# Minibinder variants against a bacterial CRP-like cAMP-binding protein

Target, a CRP-like cAMP-binding protein: MNITPLINYFDQILPLNEEEKNALEEVYQERRIKRRQFILQEGDICKHYTYVVEGCFKMYLIDPNGKEHNLQFAIENWWIGDIGSFHSEEPSKLTVEALENSVILQIKKEDQLRLFEAYPKFDRIFRVLTENALVSAQRRILQNISSTAEDRYLDFVKRYPYFFNRISNVQIASYLGVTPEFLSTIRKKLSES

Starting minibinder, 94 residues: GKIDKVRDKMAKVAMILYKRFGPDSKIALVISRELAKFHGMLEIEELSPARLKNALSMVVSEIRKNPEVQKYMEDPALKEIFEINEEAKEILAQ

Folding the sequences together gives this model.
Amino acid sequence: MNITPLINYFDQILPLNEEEKNALEEVYQERRIKRRQFILQEGDICKHYTYVVEGCFKMYLIDPNGKEHNLQFAIENWWIGDIGSFHSEEPSKLTVEALENSVILQIKKEDQLRLFEAYPKFDRIFRVLTENALVSAQRRILQNISSTAEDRYLDFVKRYPYFFNRISNVQIASYLGVTPEFLSTIRKKLSES
Amino acid sequence: GKIDKVRDKMAKVAMILYKRFGPDSKIALVISRELAKFHGMLEIEELSPARLKNALSMVVSEIRKNPEVQKYMEDPALKEIFEINEEAKEILAQ
């Protein structure tokens, strides 16, 4: 298991001592996930919180008509999982699927709670991560209420410029709540400028 | 603010990269994967500009070492990408 990417990620947020670094290696588990494999399927309990070392994932809802609605993407240094199901231990309505061959590091809920109790710095780190995720979710809600589809796309490109060669136009359109045709028109317009 | 200016710089890098090499090229994949590691950190409010500068420096170093990138070191678009990354570091250093 190579825990170094996660150590470096946490160390950038708050510097870790050697005991804290060693503790991560004892509670995290590395997995290799092939493209199109699932790390969470609708109806299962989300038992792990997942850090992406390498690769790309999507988390989506399948509606009663079978249409996929993309809620979140994750690439290197991102976290993904149904946080509601993870904490409640209730079945998830969401699916998490690899879009590329990927390497992830995962922690079980109980191990995370023990980690926070033994090493409070991680509790501070995850408070920061959770607050930033909440701010991001609120921004997305506000944009869906008050912004045009073109402005939502421009903001997405500005905030996540390194997703587009890894995530299809259809998937981005689903995330932004627009048609793929509309998005293609906007992308062509912007690339010709 | 500083962070918004850095986001603008990173968006410009992505546009240059994809326009010159195509989004599916090996060099675009290599560079975009490394820069994604830095860009995710821009959303973390607790990270100081100094921490962000260090993260960007590490990512740029890994990009420069990559054999696929080294094939194009004289390409004007790649030179511009590195210049913009240096400008982003300067903003973070202020």

The site included a target loop carrying P161, Y162 and N165, the basic residues R139, K158 and R159, a polar stretch at E76 and N77, and a hydrophobic patch around Y9 and I13. The binder faced it mainly with helices 1 and 2 and their adjoining loops. All structures and binding effects here were computed, not measured. Each variant was built on the current lead, initially the starting design.

## L35R

Binder L35, in helix 2, rested against target Y162. With L35R in place, predicted binding fell sharply. No reliable pose emerged, possibly because a long, charged side chain was hard to bury beside the aromatic ring.

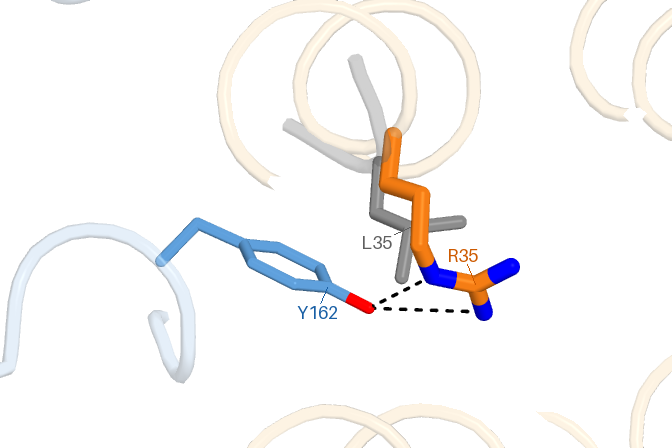
L35R beside target Y162, with the old side chain gray, the new one orange and target residues blue. The close-ups each come from a single predicted structure, whose polar contacts are dashed; the text follows the consensus of the predictions, so the two can differ.

## M10F

Binder M10, in helix 1, hydrogen-bonded through its backbone to target Y162. Carrying M10F, the binder formed a predicted interaction that about matched the current lead's, and the replacement was not kept. Phenylalanine added packing on Y162, perhaps offset by binder Y18 losing its bond to the target P161 backbone.

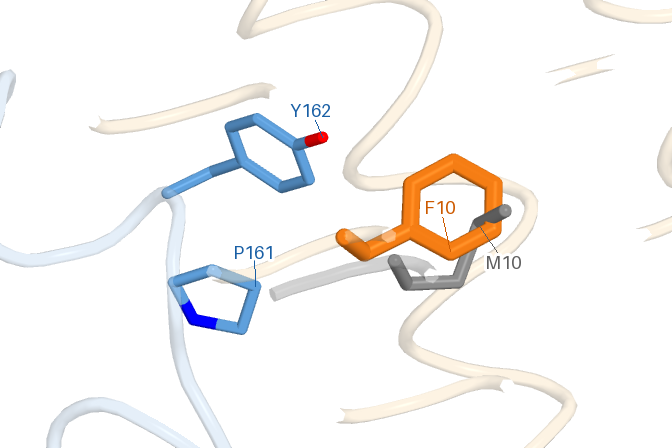
M10F with target P161 and Y162.

## M10Q

The same methionine, with its backbone bond to target Y162, became glutamine. For this binder, M10Q was predicted to help binding, and the variant became the current lead. Glutamine kept that bond, packed on Y162 and added a side-chain hydrogen bond to it, a plausible source of the gain.

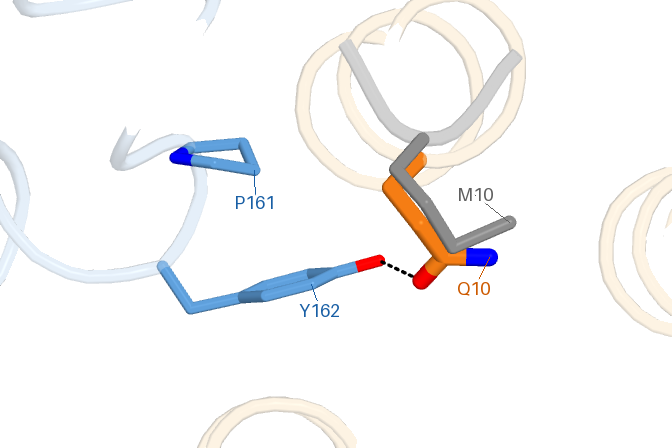
M10Q with target P161 and Y162.

## E43Q

Binder E43, in helix 2, formed salt bridges with target R139 and R159. Once E43Q was introduced, modelled binding became neither tighter nor weaker, and the lead stood. Glutamine only grazed target N132, suggesting that the bridges had contributed little net stability.

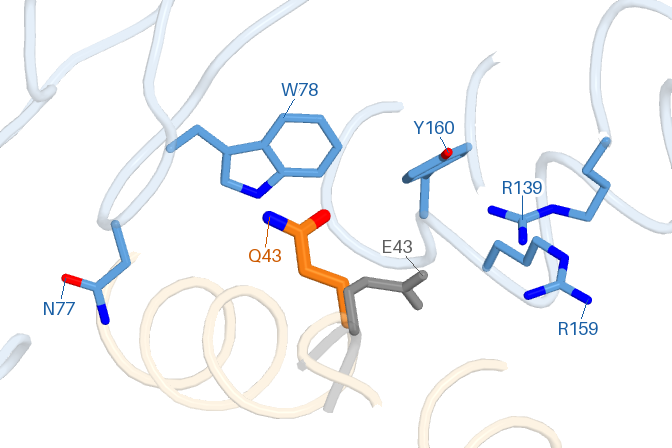
E43Q with target N77, W78, R139, R159 and Y160.

## S32D and K37L

In binder helix 2, S32 touched target Y162, while K37 lay against target E76 and N77, its backbone bonding to N77. With S32D and K37L in place, predicted binding fell steeply. The pose was uncertain. Burying aspartate or removing a positive charge near E76 could each have been costly.

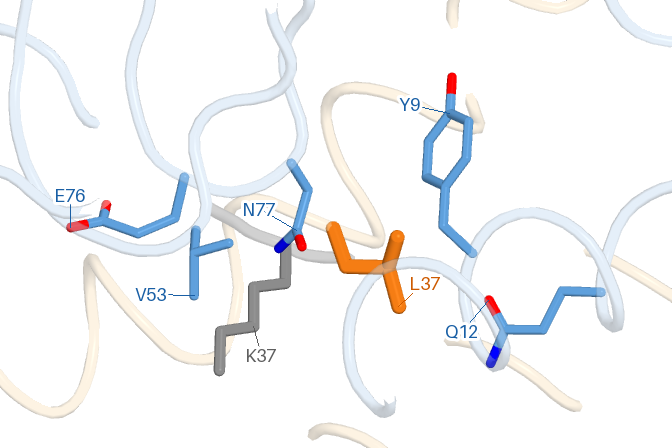
K37L with target Y9, Q12, V53, E76 and N77.

## Q10W and Y18Q

In binder helix 1, Q10 packed against and hydrogen-bonded to target Y162, as Y18 did with target N165. Carrying Q10W and Y18Q, the binder formed a weaker predicted interaction than the current lead. W10 still met Y162 and Q18 touched target F164, but both side-chain hydrogen bonds disappeared, which may have contributed.

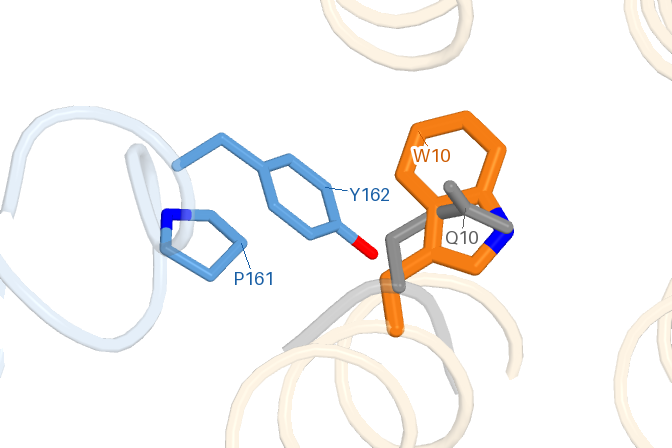
Q10W with target P161 and Y162.

## D24K and G40A

Binder loop residue D24 had no steady contact, and G40 in helix 2 only brushed target W78. Together, D24K and G40A greatly helped predicted binding, and both were carried forward. K24 hydrogen-bonded to the backbone of target N165, and A40 packed against target N77. Either contact, or alanine's preference for helices, could have accounted for the gain.

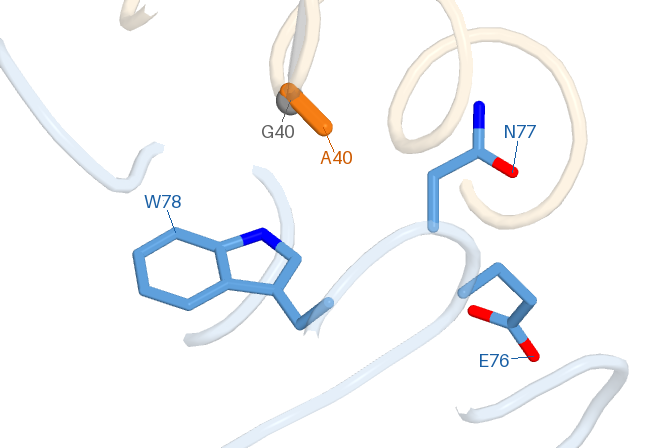
G40A with target E76, N77 and W78.

## P23K

Binder loop residue P23 touched target N165 and bonded to it through the backbone. Once P23K was introduced, predicted binding was essentially unchanged, and the lead kept proline. Lysine preserved those contacts and reached target F164, but repulsion from target R187 may have cancelled any benefit.

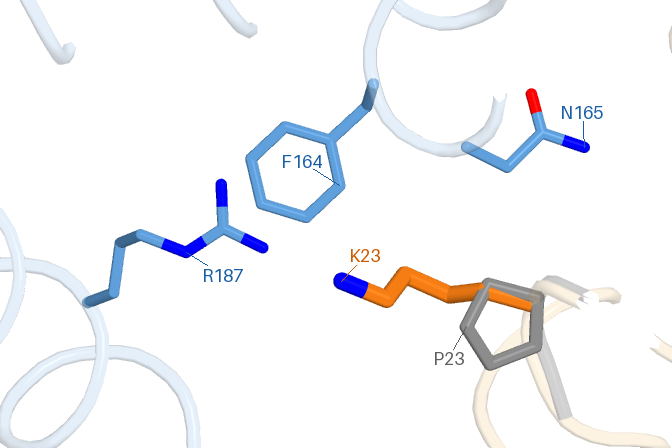
P23K with target F164, N165 and R187.

## Q10M and E43N

In the current lead, Q10 hydrogen-bonded to target Y162, and the E43 backbone to target N132. With Q10M and E43N in place, computed binding stayed level, and neither was adopted. M10 kept only its backbone bond, while N43 skimmed target W78, N132 and Y160. The contacts did not explain why this pair tolerated losing glutamine.

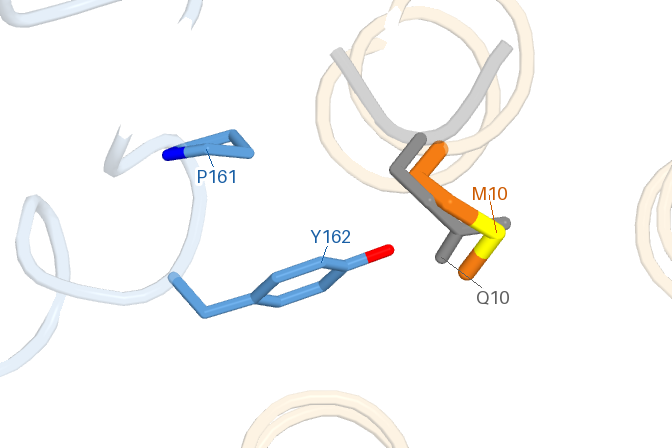
Q10M with target P161 and Y162.

## Y18F

Binder Y18 hydrogen-bonded to target N165 and the P161 backbone, and packed against target F164 and N165. Carrying Y18F, the binder roughly matched the current lead in predicted affinity and did not replace it. Phenylalanine retained only the N165 packing, so the hydroxyl appeared dispensable.

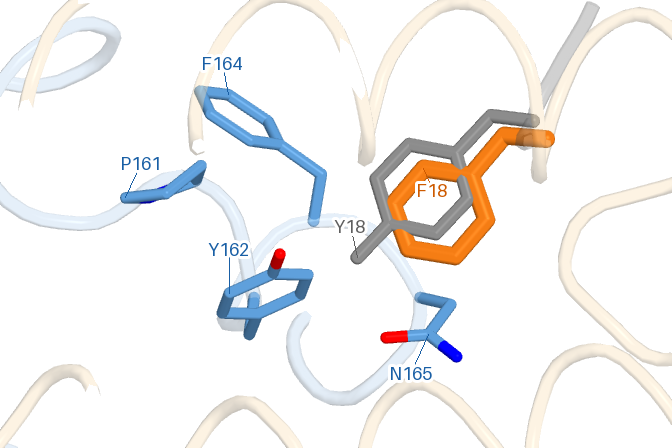
Y18F with target P161, Y162, F164 and N165.

## L29Y, S32L and E46W

In binder helix 2, L29 grazed target N165 and R166, while S32 touched target Y162 and bonded to N165. Binder loop residue E46 paired with target R127 and lay against V128, near E131. For this binder, the three replacements severely hindered predicted binding. Y29 packed on R166 and W46 on V128, but the salt bridge vanished, L32 scarcely reached Y162, and binder Q10 and A14 lost contacts with that ring. Disruption around Y162 was a plausible cause, though no replacement was isolated.

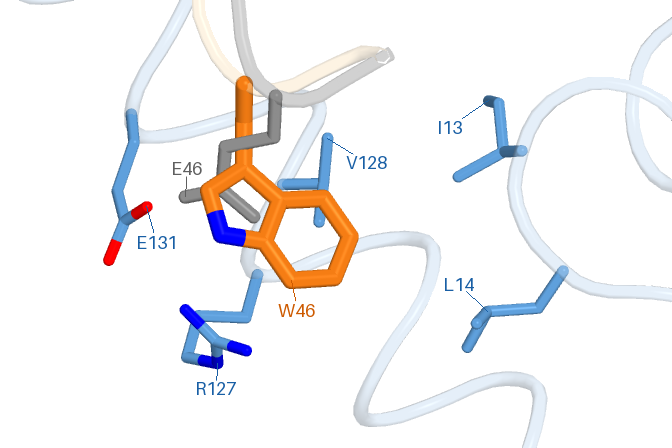
E46W with target I13, L14, R127, V128 and E131.

## A11V, P23K and H39N

Binder A11, in helix 1, lightly touched target K158 and P161, and binder P23 met target N165. H39, in helix 2, bonded to the target R159 backbone and packed against R159, P161 and Y162. Once these replacements were introduced, the design became a tighter predicted binder and the current lead. V11 packed against target V157, K158 and P161, K23 added target F164, and N39 preserved the hydrogen bond. Since P23K alone had been neutral, valine's fuller packing or asparagine's smaller size probably mattered more.

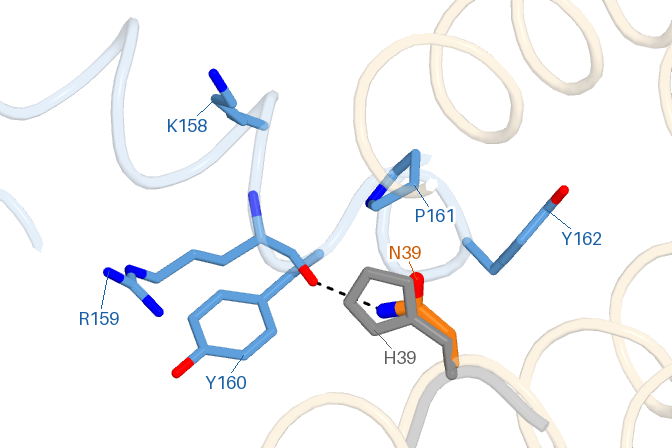
H39N with target K158, R159, Y160, P161 and Y162.

## S32M and N39G

Binder S32 and N39 both touched target Y162, and bonded respectively to target N165 and the R159 backbone. With S32M and N39G in place, predicted binding fell. M32 still packed on Y162, but G39 hardly reached it. Both hydrogen bonds disappeared, along with those from binder Q10, suggesting a loosened hold on the target loop.

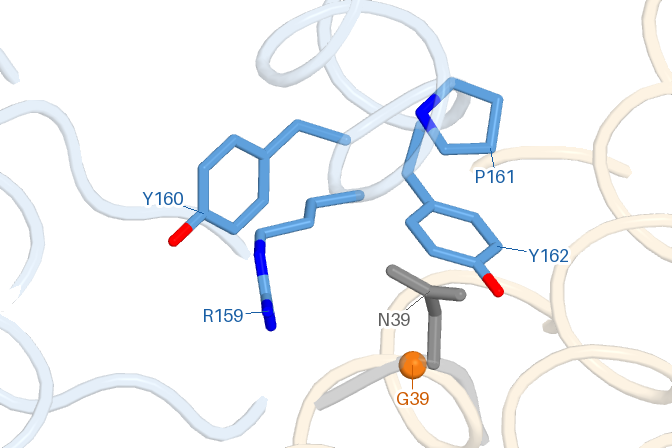
N39G with target R159, Y160, P161 and Y162.

## I44T

Binder loop residue I44 nestled against target Y9, I13 and L129. Carrying I44T, the binder formed a weaker modelled interaction than the current lead. Threonine merely brushed target V128 and N132, and was probably too small and polar for the hydrophobic patch.

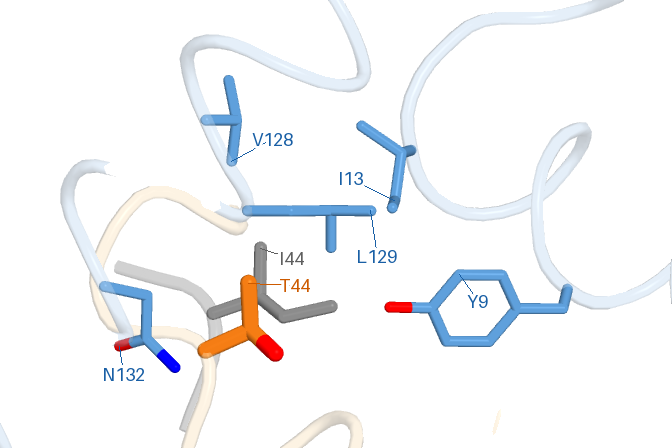
I44T with target Y9, I13, V128, L129 and N132.

## R7D, K37H and E43S

Binder R7, in helix 1, lay against target K158 near R159. Binder K37 met target E76 and N77, and binder E43 bridged to target R139 and R159. For this binder, the combination was predicted to hinder binding severely. No dependable pose was available to explain it. K37 had also changed in an earlier steep loss, but never alone.

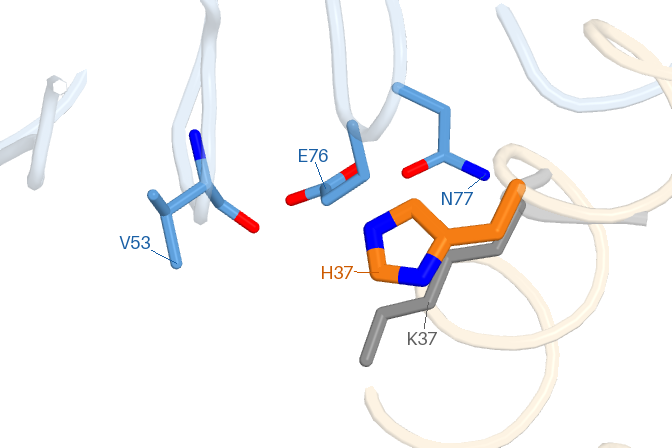
K37H, laid onto the earlier design's pose, with target V53, E76 and N77.

## K23L

Binder K23 touched target F164 and N165, with a backbone bond to N165, and sat near target R187. Once K23L was introduced, the design was predicted to bind neither more nor less tightly, so lysine stayed. Leucine kept only the N165 packing, perhaps trading contact for less charge repulsion.

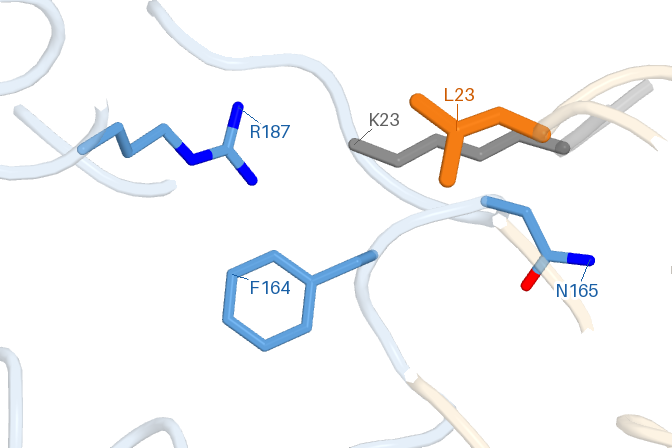
K23L with target F164, N165 and R187.

## N85L

Binder N85, in helix 5, made no lasting target contact. With N85L in place, predicted binding stayed level and the lead was unchanged. Leucine made none either, consistent with a position outside the interface.

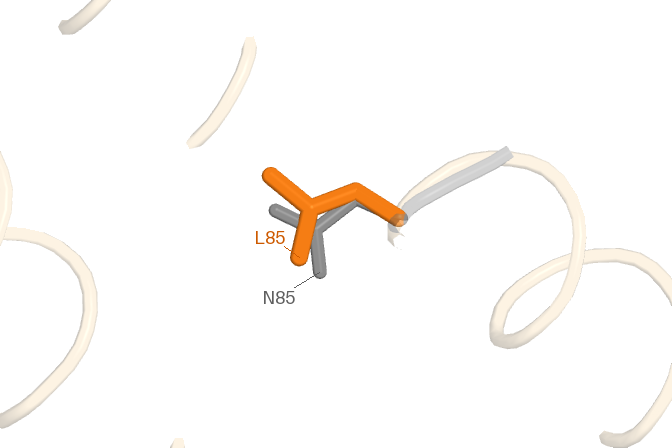
N85L, with no target residue close enough to draw.

## Q10Y and A14M

In binder helix 1, Q10 bonded to target Y162, and A14 sat against target P161 and Y162. Carrying Q10Y and A14M, the binder formed a far weaker predicted interaction than the current lead. Both new residues touched Y162, but position 10 lost its hydrogen bonds, and binder S32 and N39 lost packing on Y162 and P161 respectively. The added bulk may have wedged the surfaces apart.

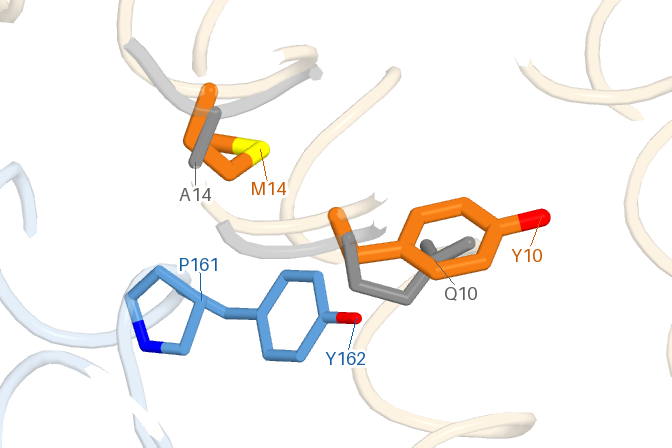
A14M and Q10Y with target P161 and Y162.

## Final design and target preferences

The best design carried M10Q, A11V, P23K, D24K, H39N and G40A. Its interface was confidently modelled, and its predicted binding was far better than the starting design's.

Final sequence: GKIDKVRDKQVKVAMILYKRFGKKSKIALVISRELAKFNAMLEIEELSPARLKNALSMVVSEIRKNPEVQKYMEDPALKEIFEINEEAKEILAQ

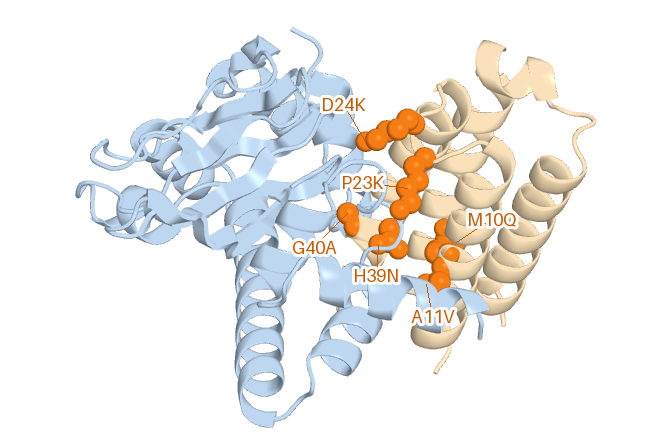
The final complex, with the target pale blue, the binder pale orange and side chains differing from the start as orange spheres.

The predictions favored a close fit around target P161 and Y162: leucine at binder position 35, small residues at 14 and 32, and hydrogen-bonding side chains at 10 and 39, although glutamine's advantage at 10 was not evident in every background. They also favored a hydrophobic residue at 44 against target Y9, I13 and L129. Valine at 11, lysine at 24 and alanine at 40 belonged to beneficial combinations, and the evidence for positions 14, 32 and 39, and for keeping K37, likewise came from grouped replacements.

Binder positions 23, 43 and 85 were tolerant, and phenylalanine sufficed at 18. The predictions argued against arginine at 35, a small polar residue at 44, and combinations that added bulk at 14 or 32, put charge at 32, or removed the side chain at 39.